How does a nanobody grip a surface where nonpolar side chains sit among positive charges and backbone groups? On this HTH cro/C1-type domain-containing protein, methionine and phenylalanine share a site of helices and loops with lysine and arginine. A binder must cover the greasy parts while compensating any polar group it removes from water. Every structure and outcome here is computed, and none rests on a binding measurement.

Target sequence: MQSPLRILRKSQGMTLSCVAKGVDIDPGNLSRIERGQQIASLDIAERLVRFFSGKINELEILYPHRYSNCTGASTDIKPQE

Starting nanobody: EVQLLESGGGEVQPGGSLRLSCAASGFTVSDELMSWYRQAPGKQREWVSVINADGIIVYAESVKGRFTISRDNAKNTLYLQMSSLRAEDTAVYYCTSLLSSGRSKWSTVTYWGQGTLVTVKP

Structure prediction before any mutation:
Amino acid sequence: MQSPLRILRKSQGMTLSCVAKGVDIDPGNLSRIERGQQIASLDIAERLVRFFSGKINELEILYPHRYSNCTGASTDIKPQE
Amino acid sequence: EVQLLESGGGEVQPGGSLRLSCAASGFTVSDELMSWYRQAPGKQREWVSVINADGIIVYAESVKGRFTISRDNAKNTLYLQMSSLRAEDTAVYYCTSLLSSGRSKWSTVTYWGQGTLVTVKP
Repeated sequence: MQSPLRILRKSQGMTLSCVAKGVDIDPGNLSRIERGQQIASLDIAERLVRFFSGKINELEILYPHRYSNCTGASTDIKPQE
Repeated sequence: EVQLLESGGGEVQPGGSLRLSCAASGFTVSDELMSWYRQAPGKQREWVSVINADGIIVYAESVKGRFTISRDNAKNTLYLQMSSLRAEDTAVYYCTSLLSSGRSKWSTVTYWGQGTLVTVKP
């Protein structure tokens, strides 16, 4: 399953270690959260939202199965760089 | 129109320093997640550093302690100060921003500059 968080992280080319450092959690913990195998605490979810400057919301992090389709995976609006 | 314009690349000897600049227009740098990436010849593009709207900064391990990301909000410009440069730092460096697509809060777009070449000659 590709959660919205995992899609966003990979779209930015960021490692698990990068994001985990930015939100001060263990990279293994982040891996389980983004794969939907662990539910983030409210505090961790808020820190992830702030790390990505609001480009992902808490519900996408806390309930990734609700958002596992491709609704946020790509854009038709901007040309390829 | 969103634009990212990098400058400051060039040739430098090992141990040297360069400062890269990325002038942004069409959005406010301090409100967004801003990053530097690089792509060495024959390699995949790699993330170098990020600064987010809250001022949280993260570096790739390969550059930590040598590179400093910063921004000047009055000039709407992102910087990467590079020091103690090594041959493996040779790459095209890209400035990026993560923005909302404007159609849905669930959709984002990453904007990329054209890149600036940094060459560290032995």

Residues are numbered sequentially along each chain, without an antibody numbering scheme. Each mutant is made from, and compared with, the incumbent: the best design so far, initially the starting nanobody.

## Mutant 1: W106L/V109E

W106L/V109E, in CDR3, leaves predicted affinity about level. Trp106 rests against target Asn57 and Glu60, whereas the smaller leucine finds no lasting partner. Position 109 has none in either form. The tryptophan's contacts appear dispensable here, and the incumbent stays.

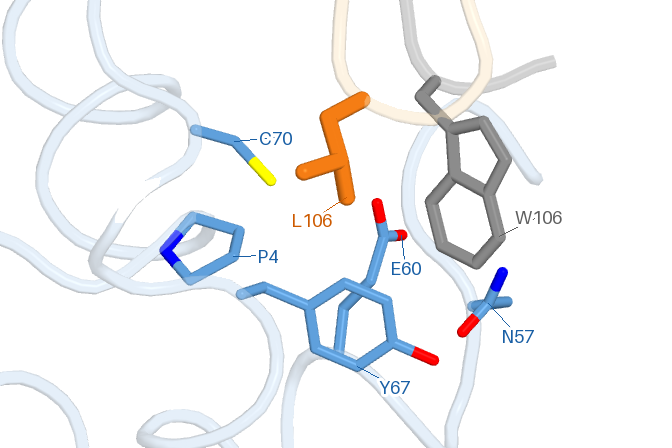
W106L near target Asn57 and Glu60, with the old side chain in gray, the new one in orange and target residues in blue. Each close-up shows one of several predicted models, with close polar atoms joined by dashes; the text follows the consensus of the predictions, so the two can differ.

## Mutant 2: L98Y

L98Y is predicted to destabilize the complex and is dropped. In CDR3, Leu98 nestles against target Leu8, Gln12 and Lys55. Tyrosine may be too bulky for that space, but the mutant cannot be placed reliably, so its contacts are unknown.

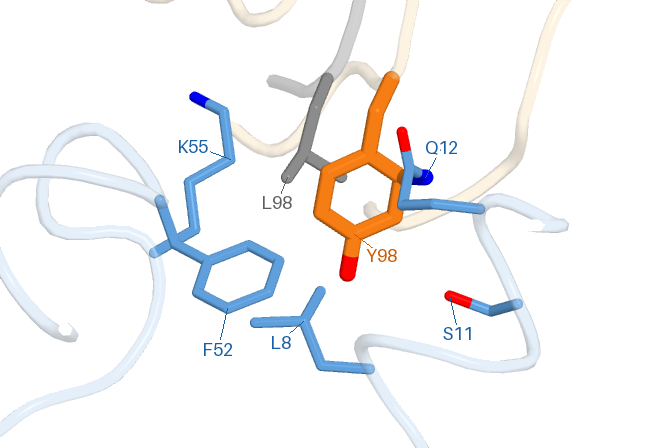
L98Y among target Leu8, Gln12, Phe52 and Lys55.

## Mutant 3: N52T

With N52T, in CDR2, the nanobody is about as likely to bind, by the model. Threonine keeps asparagine's packing against target Phe51 but loses its hydrogen bonds to the Arg50 and Phe51 backbone. Binder Ala53 also loses its bond to target Ser53, and binder Ile56 its contact with Phe51. These interactions seem to offer little net benefit. The incumbent is unchanged.

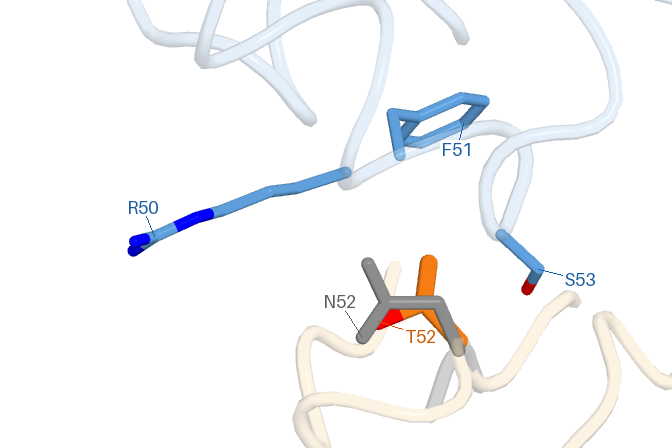
N52T beside target Arg50, Phe51 and Ser53.

## Mutant 4: S101Y

S101Y makes no appreciable difference to predicted stability and is not kept. Neither side chain at this CDR3 position holds onto the target. Binder Val109 and Thr110 now reach target Ile77, and binder Trp112 bonds to target Asp76, without evident reward.

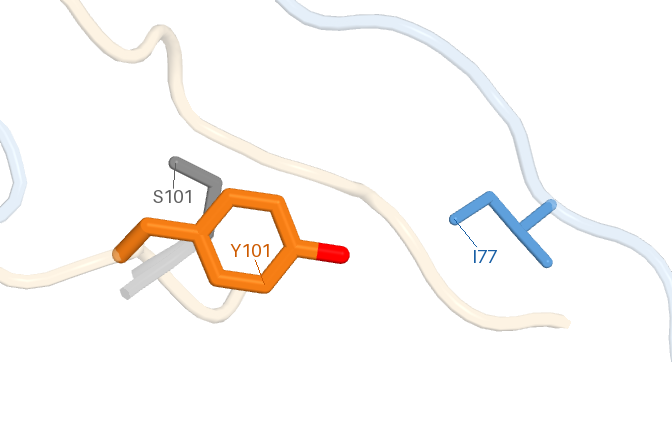
S101Y near target Ile77, with the old binder superimposed on the new pose.

## Mutant 5: I56L/R103K

Predicted affinity holds steady with I56L/R103K, so the incumbent remains. In CDR2, leucine covers target Gly22 and Phe51 as its isomer does, while CDR3 position 103 stays unengaged. Elsewhere, binder Asp54 gains a salt bridge to target Arg50, and binder Leu33 leaves target Met14.

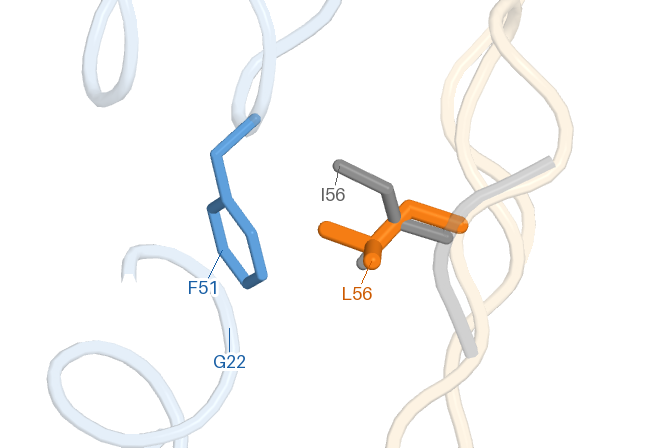
I56L beside target Gly22 and Phe51.

## Mutant 6: N52T/T108A

N52T/T108A is predicted to be neutral and is set aside. The losses seen with N52T alone recur. In CDR3, alanine meets target Lys55 as threonine does, suggesting that the hydroxyl is unnecessary. Binder Ser100 also reaches that lysine, and the Asp54 bridge to target Arg50 appears again.

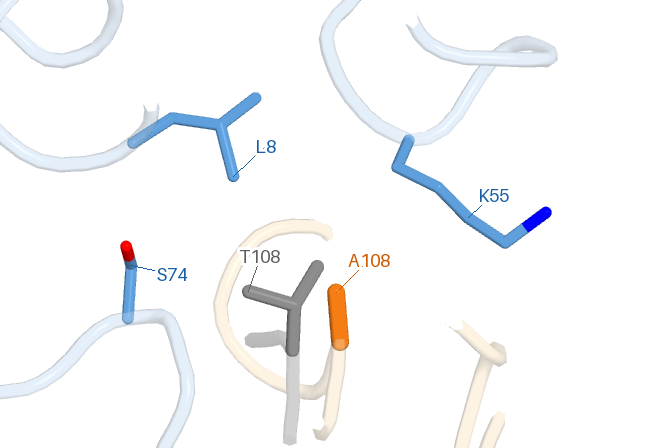
T108A with target Leu8, Lys55 and Ser74.

## Mutant 7: S100N/W106L

The CDR3 pair S100N/W106L roughly matches the incumbent in predicted affinity and does not replace it. Position 100 only grazes target Lys55 before and after. Leu106 brushes target Asn57 and Glu60, where tryptophan makes fuller contact, again implying that the large ring contributes little.

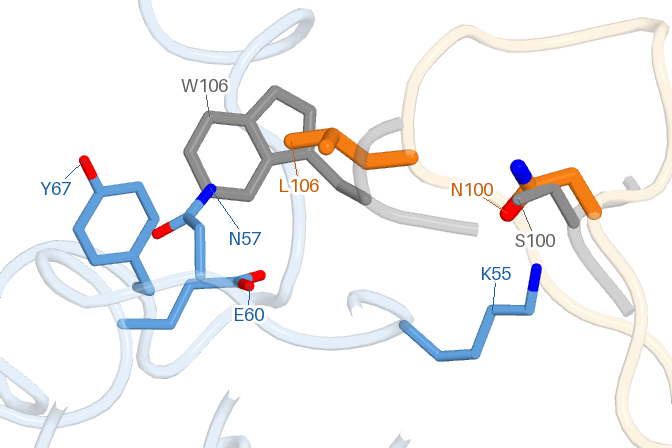
S100N/W106L near target Lys55, Asn57 and Glu60.

## Mutant 8: V50T/N52D

Predicted affinity falls sharply with V50T/N52D, and both CDR2 changes are discarded. In the incumbent, Val50 touches target Met14 and Asn52 bonds to target backbone; the mutant has no trustworthy binding geometry. Since Thr52 forfeits those bonds harmlessly, likelier causes are a charge buried beside target Phe51 or a hydroxyl against Met14. The pair cannot separate these possibilities.

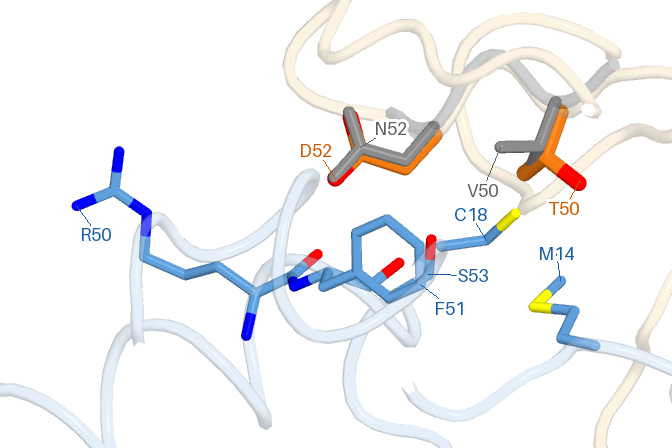
V50T/N52D with target Met14, Cys18, Arg50 and Phe51.

## Mutant 9: A53S/S101P

A53S/S101P neither stabilizes nor destabilizes the modelled complex noticeably. The new CDR2 serine retains alanine's backbone hydrogen bond to target Ser53 and adds a side-chain bond, which may merely replace one to water. Pro101, like the serine before it, has no stable partner. Neither change is carried forward.

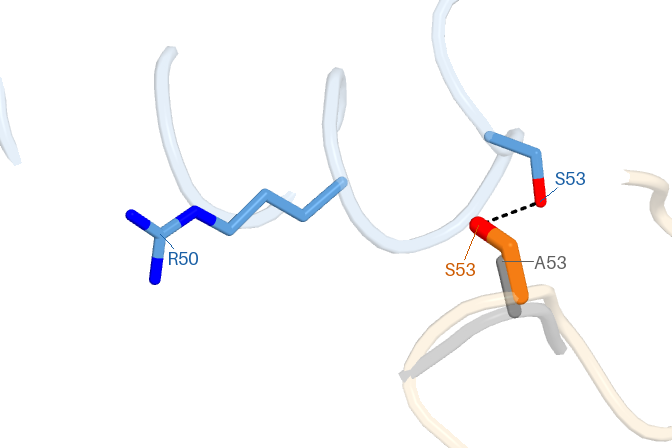
A53S beside target Arg50 and Ser53.

## Mutant 10: V109T

V109T leaves binding about equally likely, by the model, and the incumbent stands. Neither valine nor the similarly shaped threonine engages the target from this CDR3 position. Binder Leu33 loses touch with target Met14 at no apparent cost.

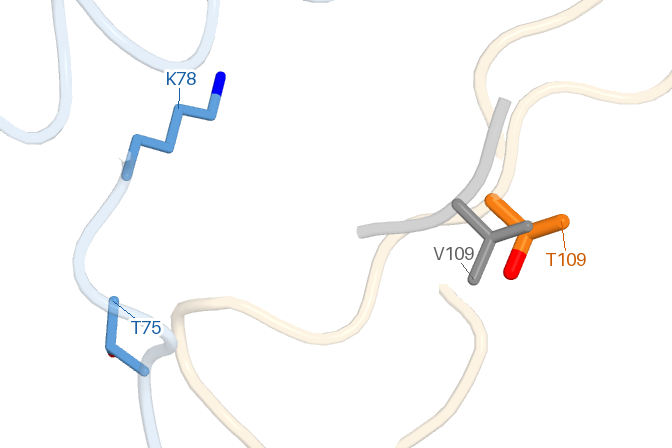
V109T with target Thr75 and Lys78.

## Mutant 11: D31R/E32I

For D31R/E32I, in CDR1, predicted affinity is essentially unchanged. Position 31 skims target Ser53 either way, while isoleucine gives up the Glu32 salt bridge to target Lys55. New interactions may compensate: binder Asp54 pairs with target Arg50, and binder Thr108 trades Lys55 for backbone bonds to target Ala73 and Thr75. The pair is not kept.

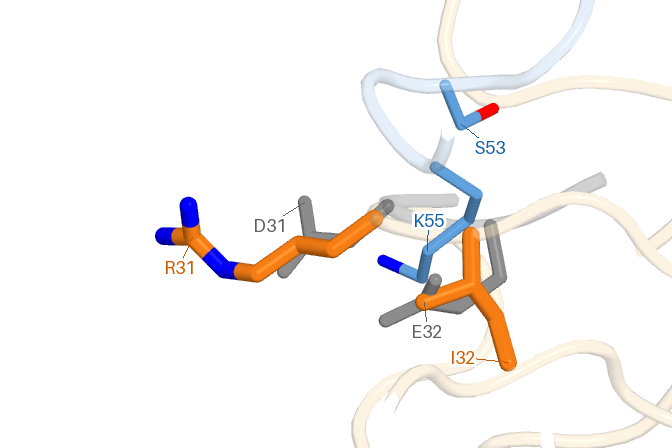
D31R/E32I near target Ser53 and Lys55.

## Mutant 12: T108A

T108A alone has little effect on predicted stability, so threonine stays. The pose shifts and binder Asp54 pairs with target Arg50, yet alanine still lies against target Lys55. A methyl group apparently suffices there.

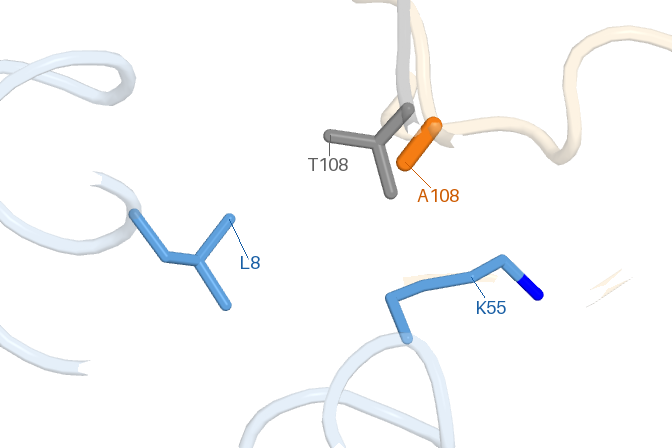
T108A beside target Leu8 and Lys55.

## Mutant 13: L33F/N52T

L33F/N52T is predicted to stabilize the complex and becomes the incumbent. In CDR1, Leu33 contacts target Met14 and Phe52; phenylalanine instead spans target Gln12, Phe51 and Phe52. Thr52 keeps the contact with Phe51, joined by binder Val58, while binder Val50 leaves Met14.

Because N52T alone is neutral, the gain probably comes from Phe33, whose flat ring suits aromatic neighbours. Cooperation between the two changes remains possible.

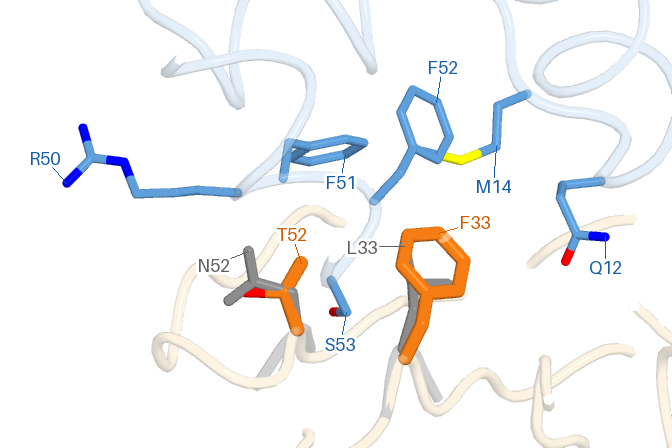
L33F/N52T among target Gln12, Met14, Phe51 and Phe52.

## Mutant 14: D54Y/W106Q

With D54Y/W106Q, predicted affinity rises, and both changes are carried forward. In CDR2, Asp54 hardly reaches target Arg50, whereas tyrosine lies against it, as aromatic rings often do with arginine. Trp106, which in this incumbent rests on target Gly72, gives way to a glutamine that only grazes it. The new arginine contact is a plausible cause, but neither change is tested alone.

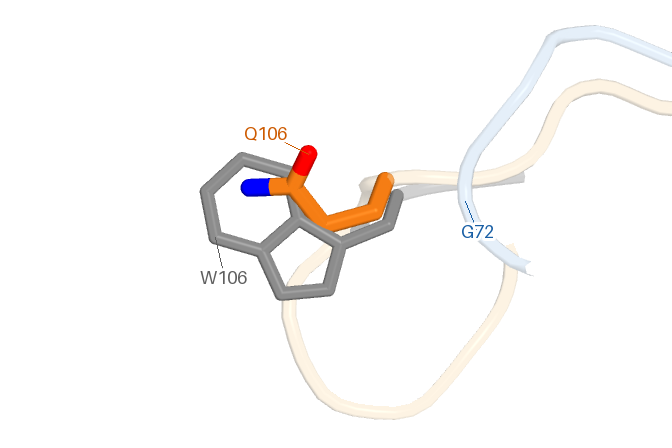
W106Q near target Gly72.

## Mutant 15: S101D

S101D makes the nanobody more likely to bind, by the model, and gives the new incumbent. Like serine, aspartate makes no persistent target contact. However, binder Gln106 now hydrogen-bonds to the backbone of target Gly54 and lies along Lys55 and Ile56.

The effect therefore looks indirect. Tyrosine and proline at 101 bring no gain in the starting background, so the negative charge may favor a useful CDR3 conformation, perhaps only with Gln106 present.

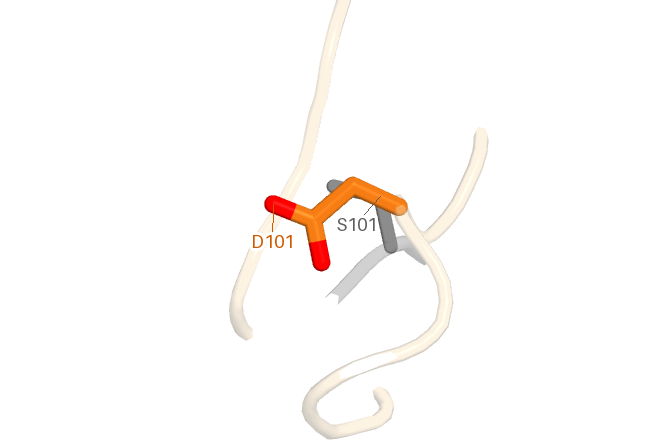
S101D, with no target residue near enough to be drawn.

## Mutant 16: Q106F/T108E

Q106F/T108E is predicted to destabilize the complex greatly and is rejected. The pose shifts, and Phe106 touches target Glu60 in place of the Gly54 to Asn57 loop; its ring cannot hydrogen-bond as an amide does. Glu108 still meets target Lys55, but without a salt bridge. Either the lost loop contacts or the longer, charged side chain at 108 could be responsible.

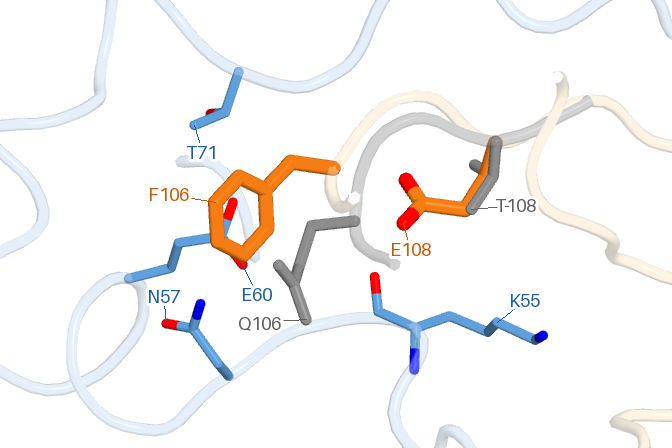
Q106F/T108E near target Lys55, Asn57 and Glu60, with the old binder superimposed on the new pose.

## Mutant 17: F33L/Q106W

Under F33L/Q106W, which restores two starting residues, predicted affinity falls steeply, and the incumbent stays. Trp106 preserves glutamine's contacts, including the bond to target Gly54. Leu33 returns to target Met14 and Phe52, abandoning Gln12 and Phe51. Together with mutant 13, this points to the loss of Phe33, although a cost from tryptophan is not excluded.

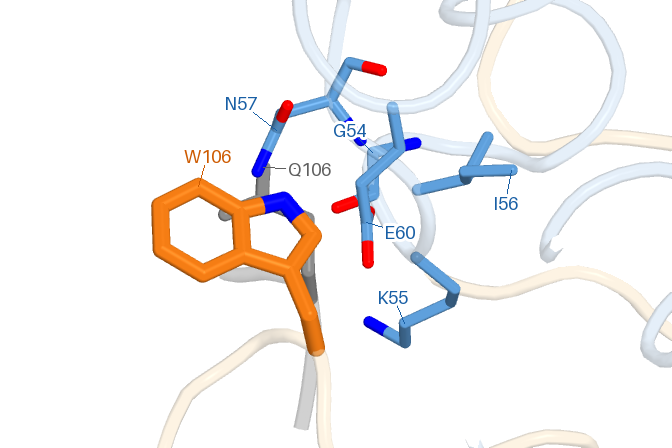
Q106W along target Gly54, Lys55, Ile56 and Asn57.

## What the target asks of a binder

The best design is mutant 15, carrying L33F/N52T/D54Y/S101D/W106Q. By the model, it is far more likely to bind than the start.

Final sequence: EVQLLESGGGEVQPGGSLRLSCAASGFTVSDEFMSWYRQAPGKQREWVSVITAYGIIVYAESVKGRFTISRDNAKNTLYLQMSSLRAEDTAVYYCTSLLSDGRSKQSTVTYWGQGTLVTVKP

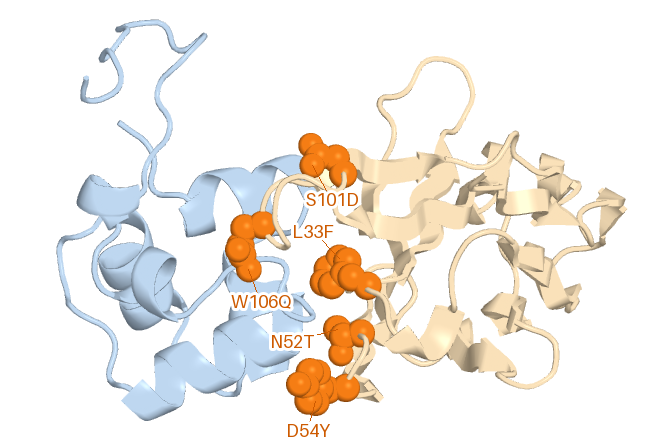
The final complex, with the target pale blue, the binder pale orange and the side chains that differ from the start as orange spheres.

The predictions favor an aromatic ring at binder position 33, against target Gln12, Phe51 and Phe52, with binder Thr52, Ile56 and Val58 also covering Phe51. They favor the combination of Tyr54, on target Arg50, and Gln106, which follows the target's Gly54 to Asn57 loop once binder Asp101 is present.

Several unchanged residues complete the interface. Framework Trp47 covers target Met14 and Cys18, binder Tyr37 and Thr110 hydrogen-bond to target Gln12, and binder Glu32 pairs with target Lys55. Binder Lys64 sits near target Lys21, a possible repulsion left untested.

The predictions also favor keeping leucine over tyrosine at 98, and accept a small side chain at 108. The combinations to avoid are V50T/N52D, Q106F/T108E and F33L/Q106W. Extra contacts with the target's C-terminal stretch bring no predicted gain, so the priority is close packing around its phenylalanines and a polar partner for the adjoining loop.